Nanobody mutations against a DUF4258 domain-containing protein

The target is a DUF4258 domain-containing protein: MKSTRLTGHAKEQCAERGATEAEVRQAIEQGSREPAKLGRELCRFNFPFGRSWQGNVYAIKQVAPVIKEETDEIVVVTVYTFYF

The starting nanobody, numbered sequentially along its chain: EVQLVESGGGLVQPGRSLTLSCAASGFTYTNGLMGWYRQAPGKQRELVAAIIRGTTIYADSVKGRFTISRDNAKNSIYLQMNSLRPEDTALYYCALLVIELVYGTYRKKDYWGQGTQVTVSS

Backbone model:
Amino acid sequence: MKSTRLTGHAKEQCAERGATEAEVRQAIEQGSREPAKLGRELCRFNFPFGRSWQGNVYAIKQVAPVIKEETDEIVVVTVYTFYF
Amino acid sequence: EVQLVESGGGLVQPGRSLTLSCAASGFTYTNGLMGWYRQAPGKQRELVAAIIRGTTIYADSVKGRFTISRDNAKNSIYLQMNSLRPEDTALYYCALLVIELVYGTYRKKDYWGQGTQVTVSS
């Protein structure tokens, strides 16, 4: 089973955008995948949220890592979050 | 240009039903959320029901009572609201929240209708 590694930038984006590494890993393992630029993929997974983020209450947090799948590992290049 | 037009609001008694409609034009749907939000006086706008990438989502307070549906041929979504309660009183907005790739960054862009009032009162 391939290991998953977050870059330093991806870790910073998690903190800034309200995602945990566990949520990132779940989005990769269980989420949808779609093509992104430079041969990368965007993963997406919707999490129940039901609380405040930056002054607004949202029902869903979507965690969307951008990954590059290498032979021996998955590299998380960055992480987006979208609140609905 | 994106336009969203809601209809179907009104004054109804508790326990009754309403169907809201949202006609959409001027967009190419790719990623994101299309659905219904509501805002009651003195409260923040909240998600009621939505379709996101084919999955339906409901606020806990409306599960089992409200049903969202989409008619792609009419480019419309609907909210069937059953067993209405006074706490459902709000301005209901149709929303299209699109995820765009802009300059190498994914960003959410929000489009909102004008809102349709639903009042549930004896």
């Amino acid at each position: 089973m391939k290991s998953t590694r977050l870059t330093g930038h991806a870790k910073e984006q998690c903190a800034e955008r309200g995602a945990t590494e566990a949520e990132v890993r779940q989005a990769i393992e269980q989420g949808s995948r779609e093509p992104a630029k430079l041969g990368r993929e965007l993963c997406r997974f919707n999490f129940p949220f039901g609380r405040s983020w930056q002054g607004n209450v949202y029902a869903i947090k979507q965690v969307a890592p951008v990954i590059k799948e290498e032979t021996d590992e998955i590299v998380v290049v960055t992480v987006y979050t979208f609140y609905f | 240009e994106v336009q969203l037009v809601e209809s179907g609001g009104g004054l109804v008694q508790p326990g009754r039903s309403l169907t809201l409609s949202c006609a959409a034009s001027g967009f190419t749907y790719t990623n994101g959320l299309m659905g219904w939000y509501r805002q009651a006086p003195g409260k923040q706008r909240e998600l009621v029901a939505a379709i996101i990438r084919g999955t339906t989502i409901y606020a806990d307070s409306v599960k089992g009572r409200f049903t969202i549906s989409r008619d792609n041929a009419k480019n419309s979504i609907y909210l069937q609201m059953n067993s209405l309660r006074p706490e459902d009183t709000a301005l209901y907005y149709c929303a299209l929240l699109v995820i765009e790739l802009v300059y190498g960054t994914y960003r959410k862009k929000d489009y909102w209708g004008q809102g349709t009032q639903v009042t549930v009162s004896s």

All structures and binding effects here are computed rather than measured, and may be mistaken.

1. Against the starting design, L33V+Y106R likely loses on binding. It shortens the binder's Leu33 in CDR1 and replaces the aromatic Tyr106 in CDR3 with a positive side chain. Neither design can be placed reliably on the target, so contacts cannot explain the loss.

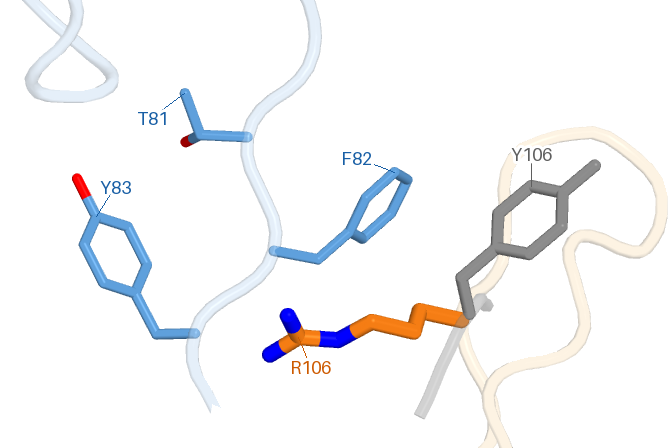
Y106R near target Thr81, Phe82 and Tyr83, with the old side chain in gray, the new one in orange and target residues in blue. In every panel, a dashed line is a polar contact in that particular model; some don't hold up in repeat predictions, and the text doesn't count them.

2. If Y106W+K108Y goes ahead, the starting design is expected to remain the better binder. The mutant enlarges one CDR3 ring and puts another in place of a lysine, but the added aromatic surface yields no clear binding mode.

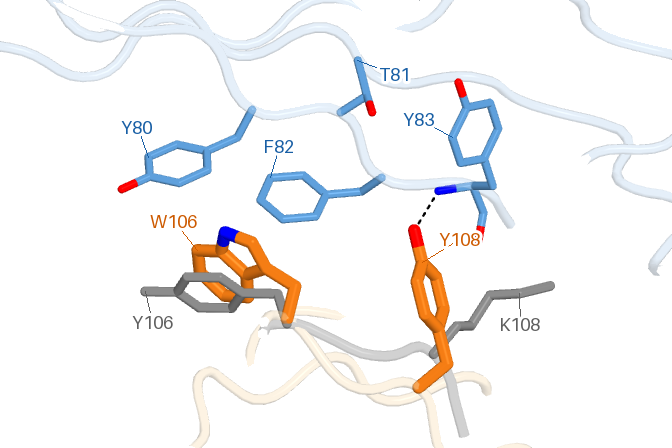
Y106W+K108Y beside target Tyr80, Thr81, Phe82 and Tyr83.

3. Consider Y103G+Y106S, which is predicted to hurt binding. Two CDR3 tyrosines give way to small residues that should make the loop more flexible. Its position on the target stays uncertain.

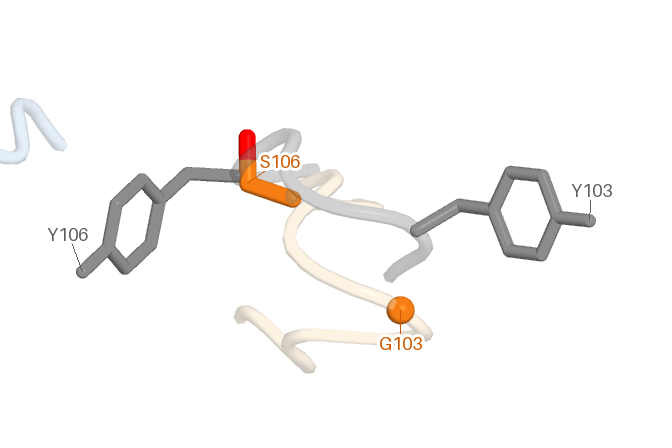
Y103G+Y106S, with no target residue near enough to draw.

4. In the I99W+K108V mutant, predicted recognition of the target is poorer. CDR3 gains a large indole ring and trades a positive charge for a short, branched side chain. There are still no dependable contacts to interpret, and the starting design remains the current lead.

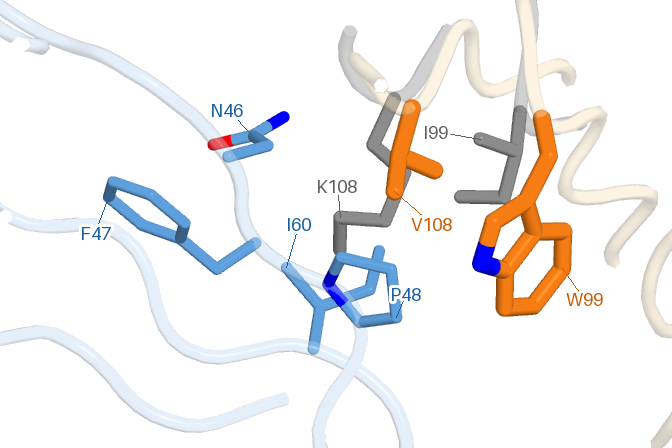
I99W+K108V with target Asn46, Phe47, Pro48 and Ile60.

5. Against the current lead, I52L+I99W likely wins on binding by a wide margin, and a defined interface appears. In CDR2, Leu52 rests against target Asn46, Ile60 and Phe84, and its backbone hydrogen-bonds to Asn46. In CDR3, Trp99 lies against target Phe82, Tyr83 and Phe84 and hydrogen-bonds to the Tyr83 backbone. An indole plausibly suits this aromatic strand because it offers both a broad face and a hydrogen-bond donor. Still, mutant 4 also has Trp99 and Leu52 is untested alone, so the credit belongs to the pair. Both are carried forward.

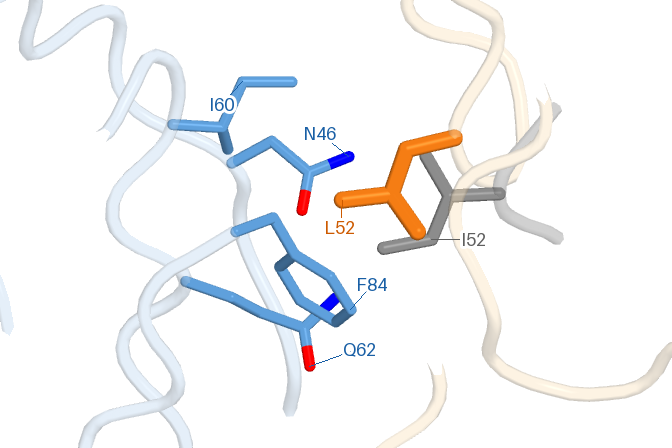
I52L among target Asn46, Ile60, Gln62 and Phe84.

6. If W99V+Y106E goes ahead, the current lead is expected to stay the better binder. Val99 still touches target Phe82 and Phe84 but loses the packing and hydrogen bond at Tyr83. Glu106 keeps the old tyrosine's contact with target Phe82, but not with Tyr80. The binder's Leu33 and Leu101 gain contacts, while its Arg53 loses a salt bridge to target Glu34. Losing two rings from an aromatic patch may explain the result, though their shares cannot be separated.

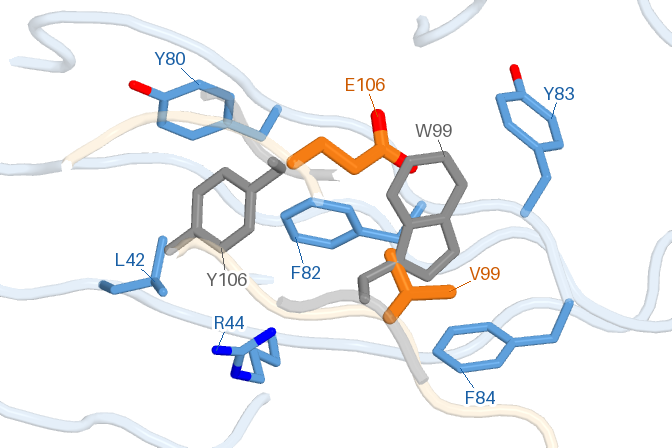
W99V+Y106E with target Tyr80, Phe82, Tyr83 and Phe84.

7. Consider K108Q, which is predicted to weaken binding. Lys108 in CDR3 only grazes target Tyr58, Tyr83 and Phe84, whereas glutamine hydrogen-bonds to the Tyr83 backbone. The contacts do not explain the loss, and lysine stays.

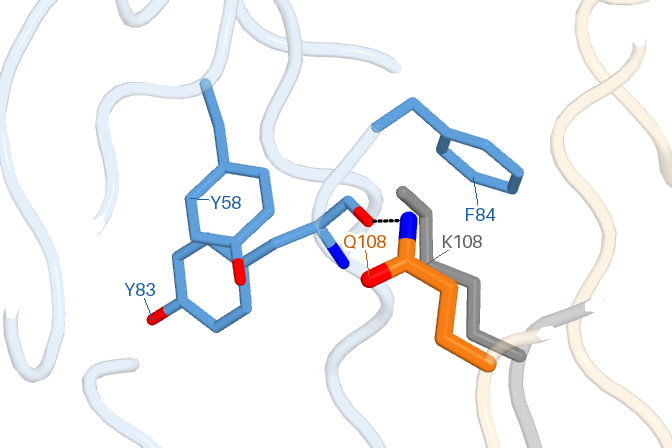
K108Q near target Tyr58, Tyr83 and Phe84.

8. In the L33W+K108F mutant, modelled recognition is poorer, and the nanobody sits differently. Its Leu33 lies against target Phe84, but Trp33 instead meets target Phe45 and Pro48 and hydrogen-bonds to the Asn46 backbone. Phe108 settles on target Asn46, Ile60 and Phe84, the patch that the binder's Leu52 occupies in the current lead. The added bulk may favor a competing, less suitable orientation.

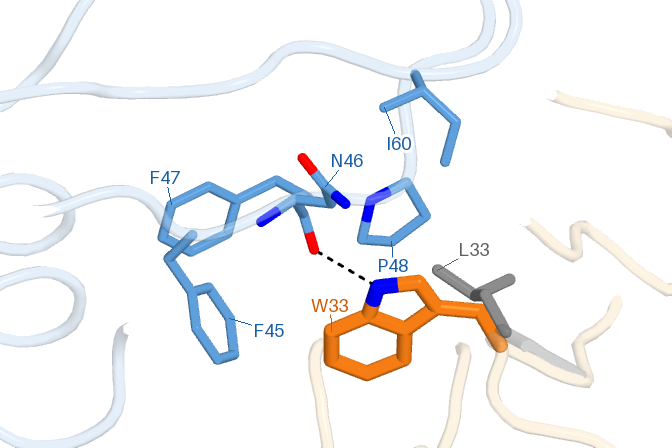
L33W with target Phe45, Asn46, Phe47, Pro48 and Ile60.

9. Against the current lead, L52N+W99M likely loses heavily on binding. The binder's position 52 turns polar where it faced target Ile60 and Phe84, and methionine at 99 supplies neither a ring nor a side-chain donor for target Tyr83. The mutant has no reliable placement, which suggests that the interface depends on one or both of the replaced residues.

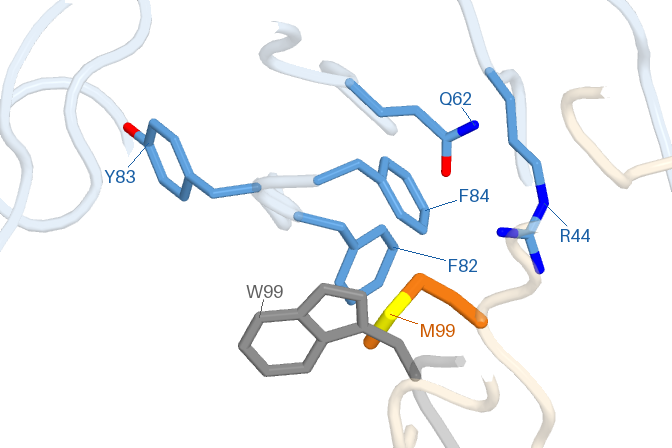
W99M with target Arg44, Gln62, Phe82, Tyr83 and Phe84.

10. If R53I goes ahead, the current lead is predicted to remain the stronger binder. Arg53 in CDR2 hydrogen-bonds to target Ser32, forms a salt bridge with Glu34 and lies against Arg44 despite their like charges. Isoleucine replaces all this with a backbone hydrogen bond to target Asn46. The binder's Asn31 and Leu52 also lose hydrogen bonds, and its Trp99 stops packing against target Tyr83, so the cost may spread beyond the mutated site.

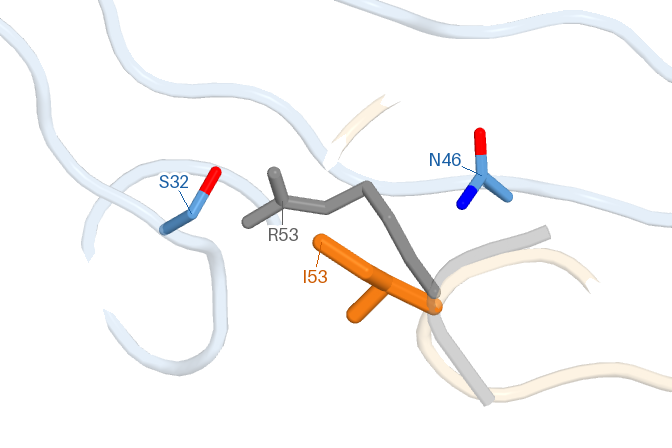
R53I near target Ser32 and Asn46.

11. Consider N31D, which leaves predicted binding about the same. Asn31 in CDR1 touches target Arg44 and hydrogen-bonds to Gln62. Aspartate instead forms a salt bridge with target Arg44 but comes close to the negative Glu34. The gain and the costs plausibly cancel, and asparagine is kept.

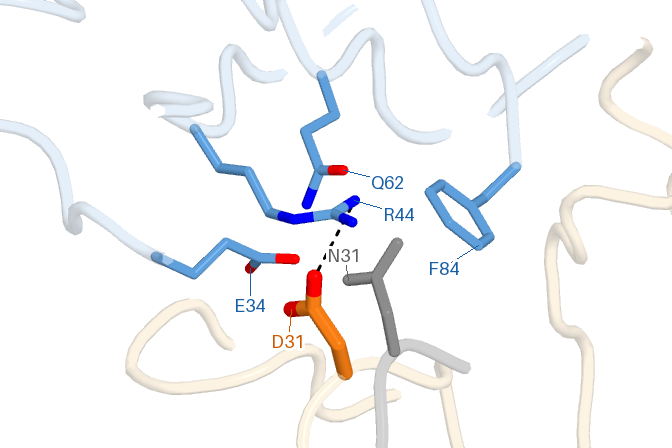
N31D with target Glu34, Arg44, Gln62 and Phe84.

12. In the L33I+W99L mutant, predicted recognition is far poorer, and no dependable binding mode remains. Both replaced residues touch target Phe84 in the current lead. Both substitutes are hydrophobic too, so side-chain shape, size or the tryptophan's hydrogen bond probably matters as well.

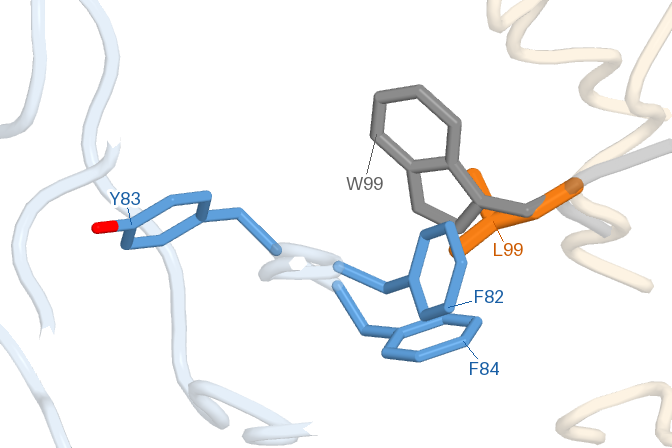
W99L beside target Phe82, Tyr83 and Phe84.

13. Against the current lead, I57S likely wins on binding. Ile57 in CDR2 leans on target Ile60, whereas serine sits against target Ala59 and hydrogen-bonds to its backbone. A small polar residue may let this face settle closer, since the binder's Leu33, Leu47 and Thr55 now reach target Ile60, Ala59 and Pro48, respectively. The gain comes even though the binder's Asn31 loses its bond to target Gln62 and its Arg53 lets go of target Ser32 and Glu34. Ser57 joins the current lead.

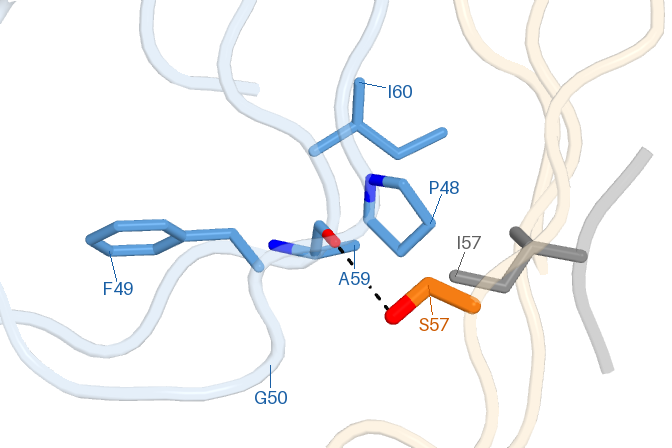
I57S with target Pro48, Phe49, Gly50, Ala59 and Ile60.

14. If G32Y+Y106E goes ahead, the current lead is expected to be outperformed as a binder. Glu106 preserves the tyrosine's packing against target Tyr80 and Phe82 and adds a salt bridge to Arg17 on a target helix. In CDR1, Tyr32 just brushes target Phe84, where glycine made no lasting contact. The binder's Asn31 regains target Gln62, and its Leu101 reaches target Tyr80 and Phe82. The salt bridge is a plausible contributor, but neither mutation is isolated, and Glu106 forms no such bridge in mutant 6. Both are carried forward.

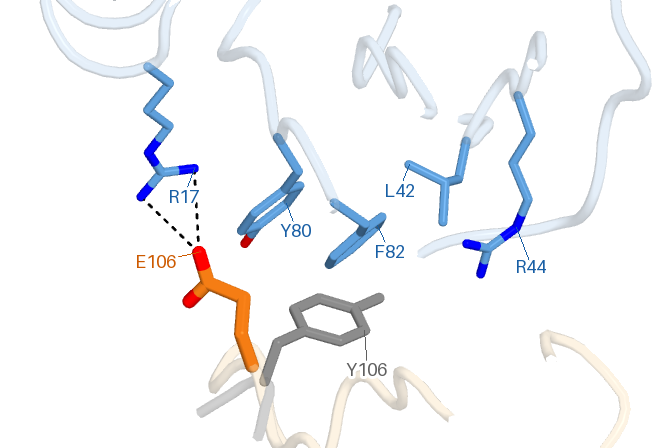
Y106E with target Arg17, Leu42, Arg44, Tyr80 and Phe82.

15. Consider L97W+E106D, which is predicted to hurt binding severely and leaves the nanobody's placement uncertain. In CDR3, tryptophan may be too large for the place where Leu97 meets target Phe84. Aspartate keeps the charge of Glu106 but may be too short to reach target Arg17. Either or both could be responsible.

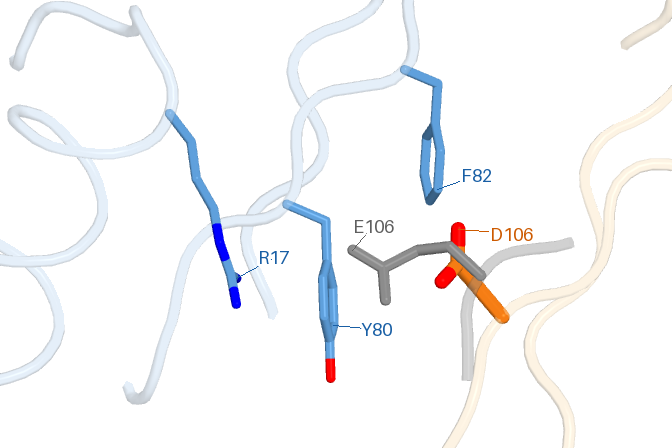
E106D near target Arg17, Tyr80 and Phe82.

16. In the Y103G mutant, predicted recognition is essentially unchanged. Tyr103 in CDR3 has no persistent target contact, and glycine only skims target Lys37. The ring appears to contribute little, but removing it brings no clear gain, so it stays.

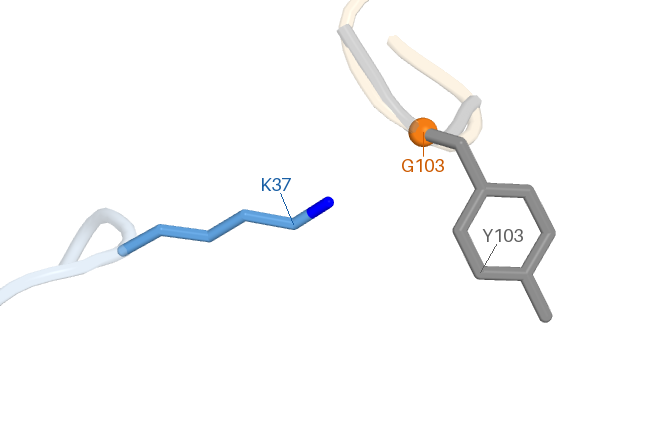
Y103G near target Lys37.

17. Against the current lead, T30S likely ties on binding. The mutation removes a methyl group from a CDR1 position where neither residue steadily engages the target. Threonine is retained.

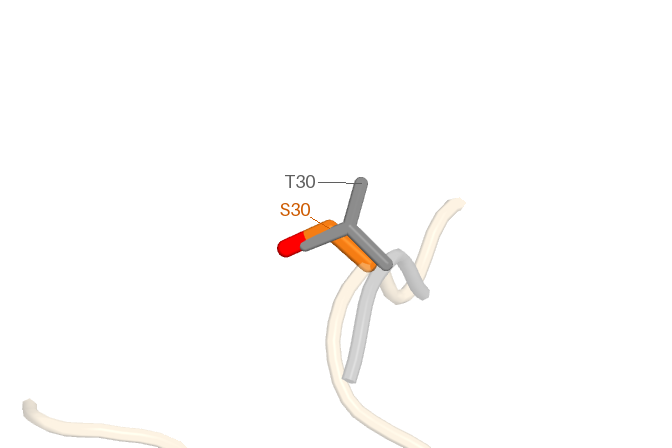
T30S, with no target residue near enough to draw.

18. If S57L+W99V goes ahead, the current lead is expected to be by far the better binder. Leu57 spreads over target Pro48, Phe49, Gly50 and Ala59 but cannot make serine's hydrogen bond. Val99 again keeps target Phe82 and Phe84 while losing Tyr83. The binder also loses the contact of Leu97 with target Phe84, the backbone bond of Gly104 to target Tyr80 and the salt bridge of Glu106 to target Arg17. Extra hydrophobic contact seems a poor exchange for these interactions, and neither mutation is kept.

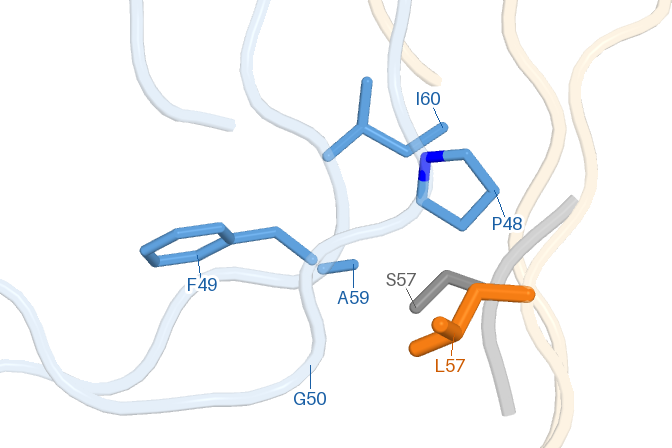
S57L with target Pro48, Phe49, Gly50, Ala59 and Ile60.

The best design overall is mutant 14, which carries G32Y+I52L+I57S+I99W+Y106E. Its interface is modelled with confidence, and it is predicted to bind far better than the starting nanobody.

Final sequence: EVQLVESGGGLVQPGRSLTLSCAASGFTYTNYLMGWYRQAPGKQRELVAAILRGTTSYADSVKGRFTISRDNAKNSIYLQMNSLRPEDTALYYCALLVWELVYGTERKKDYWGQGTQVTVSS

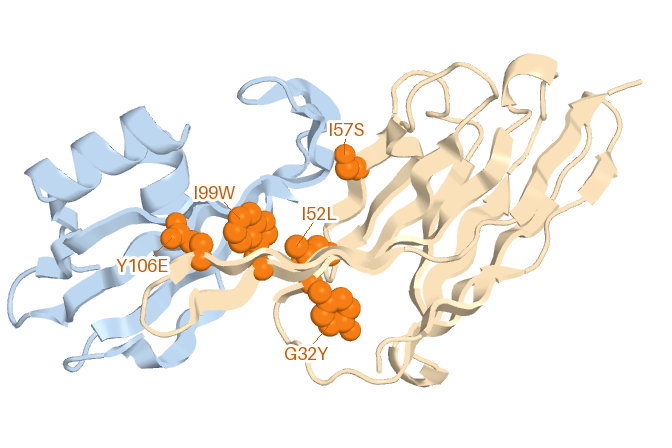
The whole final complex, with the target in pale blue, the binder in pale orange and the side chains that differ from the start as orange spheres.

The predictions favor a binder that covers the target's hydrophobic strand residues Ile60, Tyr80, Phe82 and Phe84 while hydrogen-bonding to the nearby backbone. In CDR3, that means tryptophan at 99 to span target Phe82 to Phe84 and bond to Tyr83, with leucines at 97 and 101 extending the packing. The binder's Gly104 bonds through its backbone to target Tyr80, and a long acidic side chain at 106 reaches target Arg17.

In CDR2, the models favor leucine at 52 against target Ile60 and Phe84, and a small hydrogen-bonding residue at 57 beside target Ala59. The binder's Asn31 and Thr55 add hydrogen bonds to target Gln62 and Asn46, respectively, while its Leu33 and framework Leu47 complete the packing. Binder positions 30, 31 and 103 tolerate the single mutations tried.

The predictions argue against R53I and K108Q. They also disfavor smaller residues at binder position 99, added bulk at 33 or 97, asparagine at 52, leucine at 57 and aspartate at 106, although each of those warnings rests on paired mutations.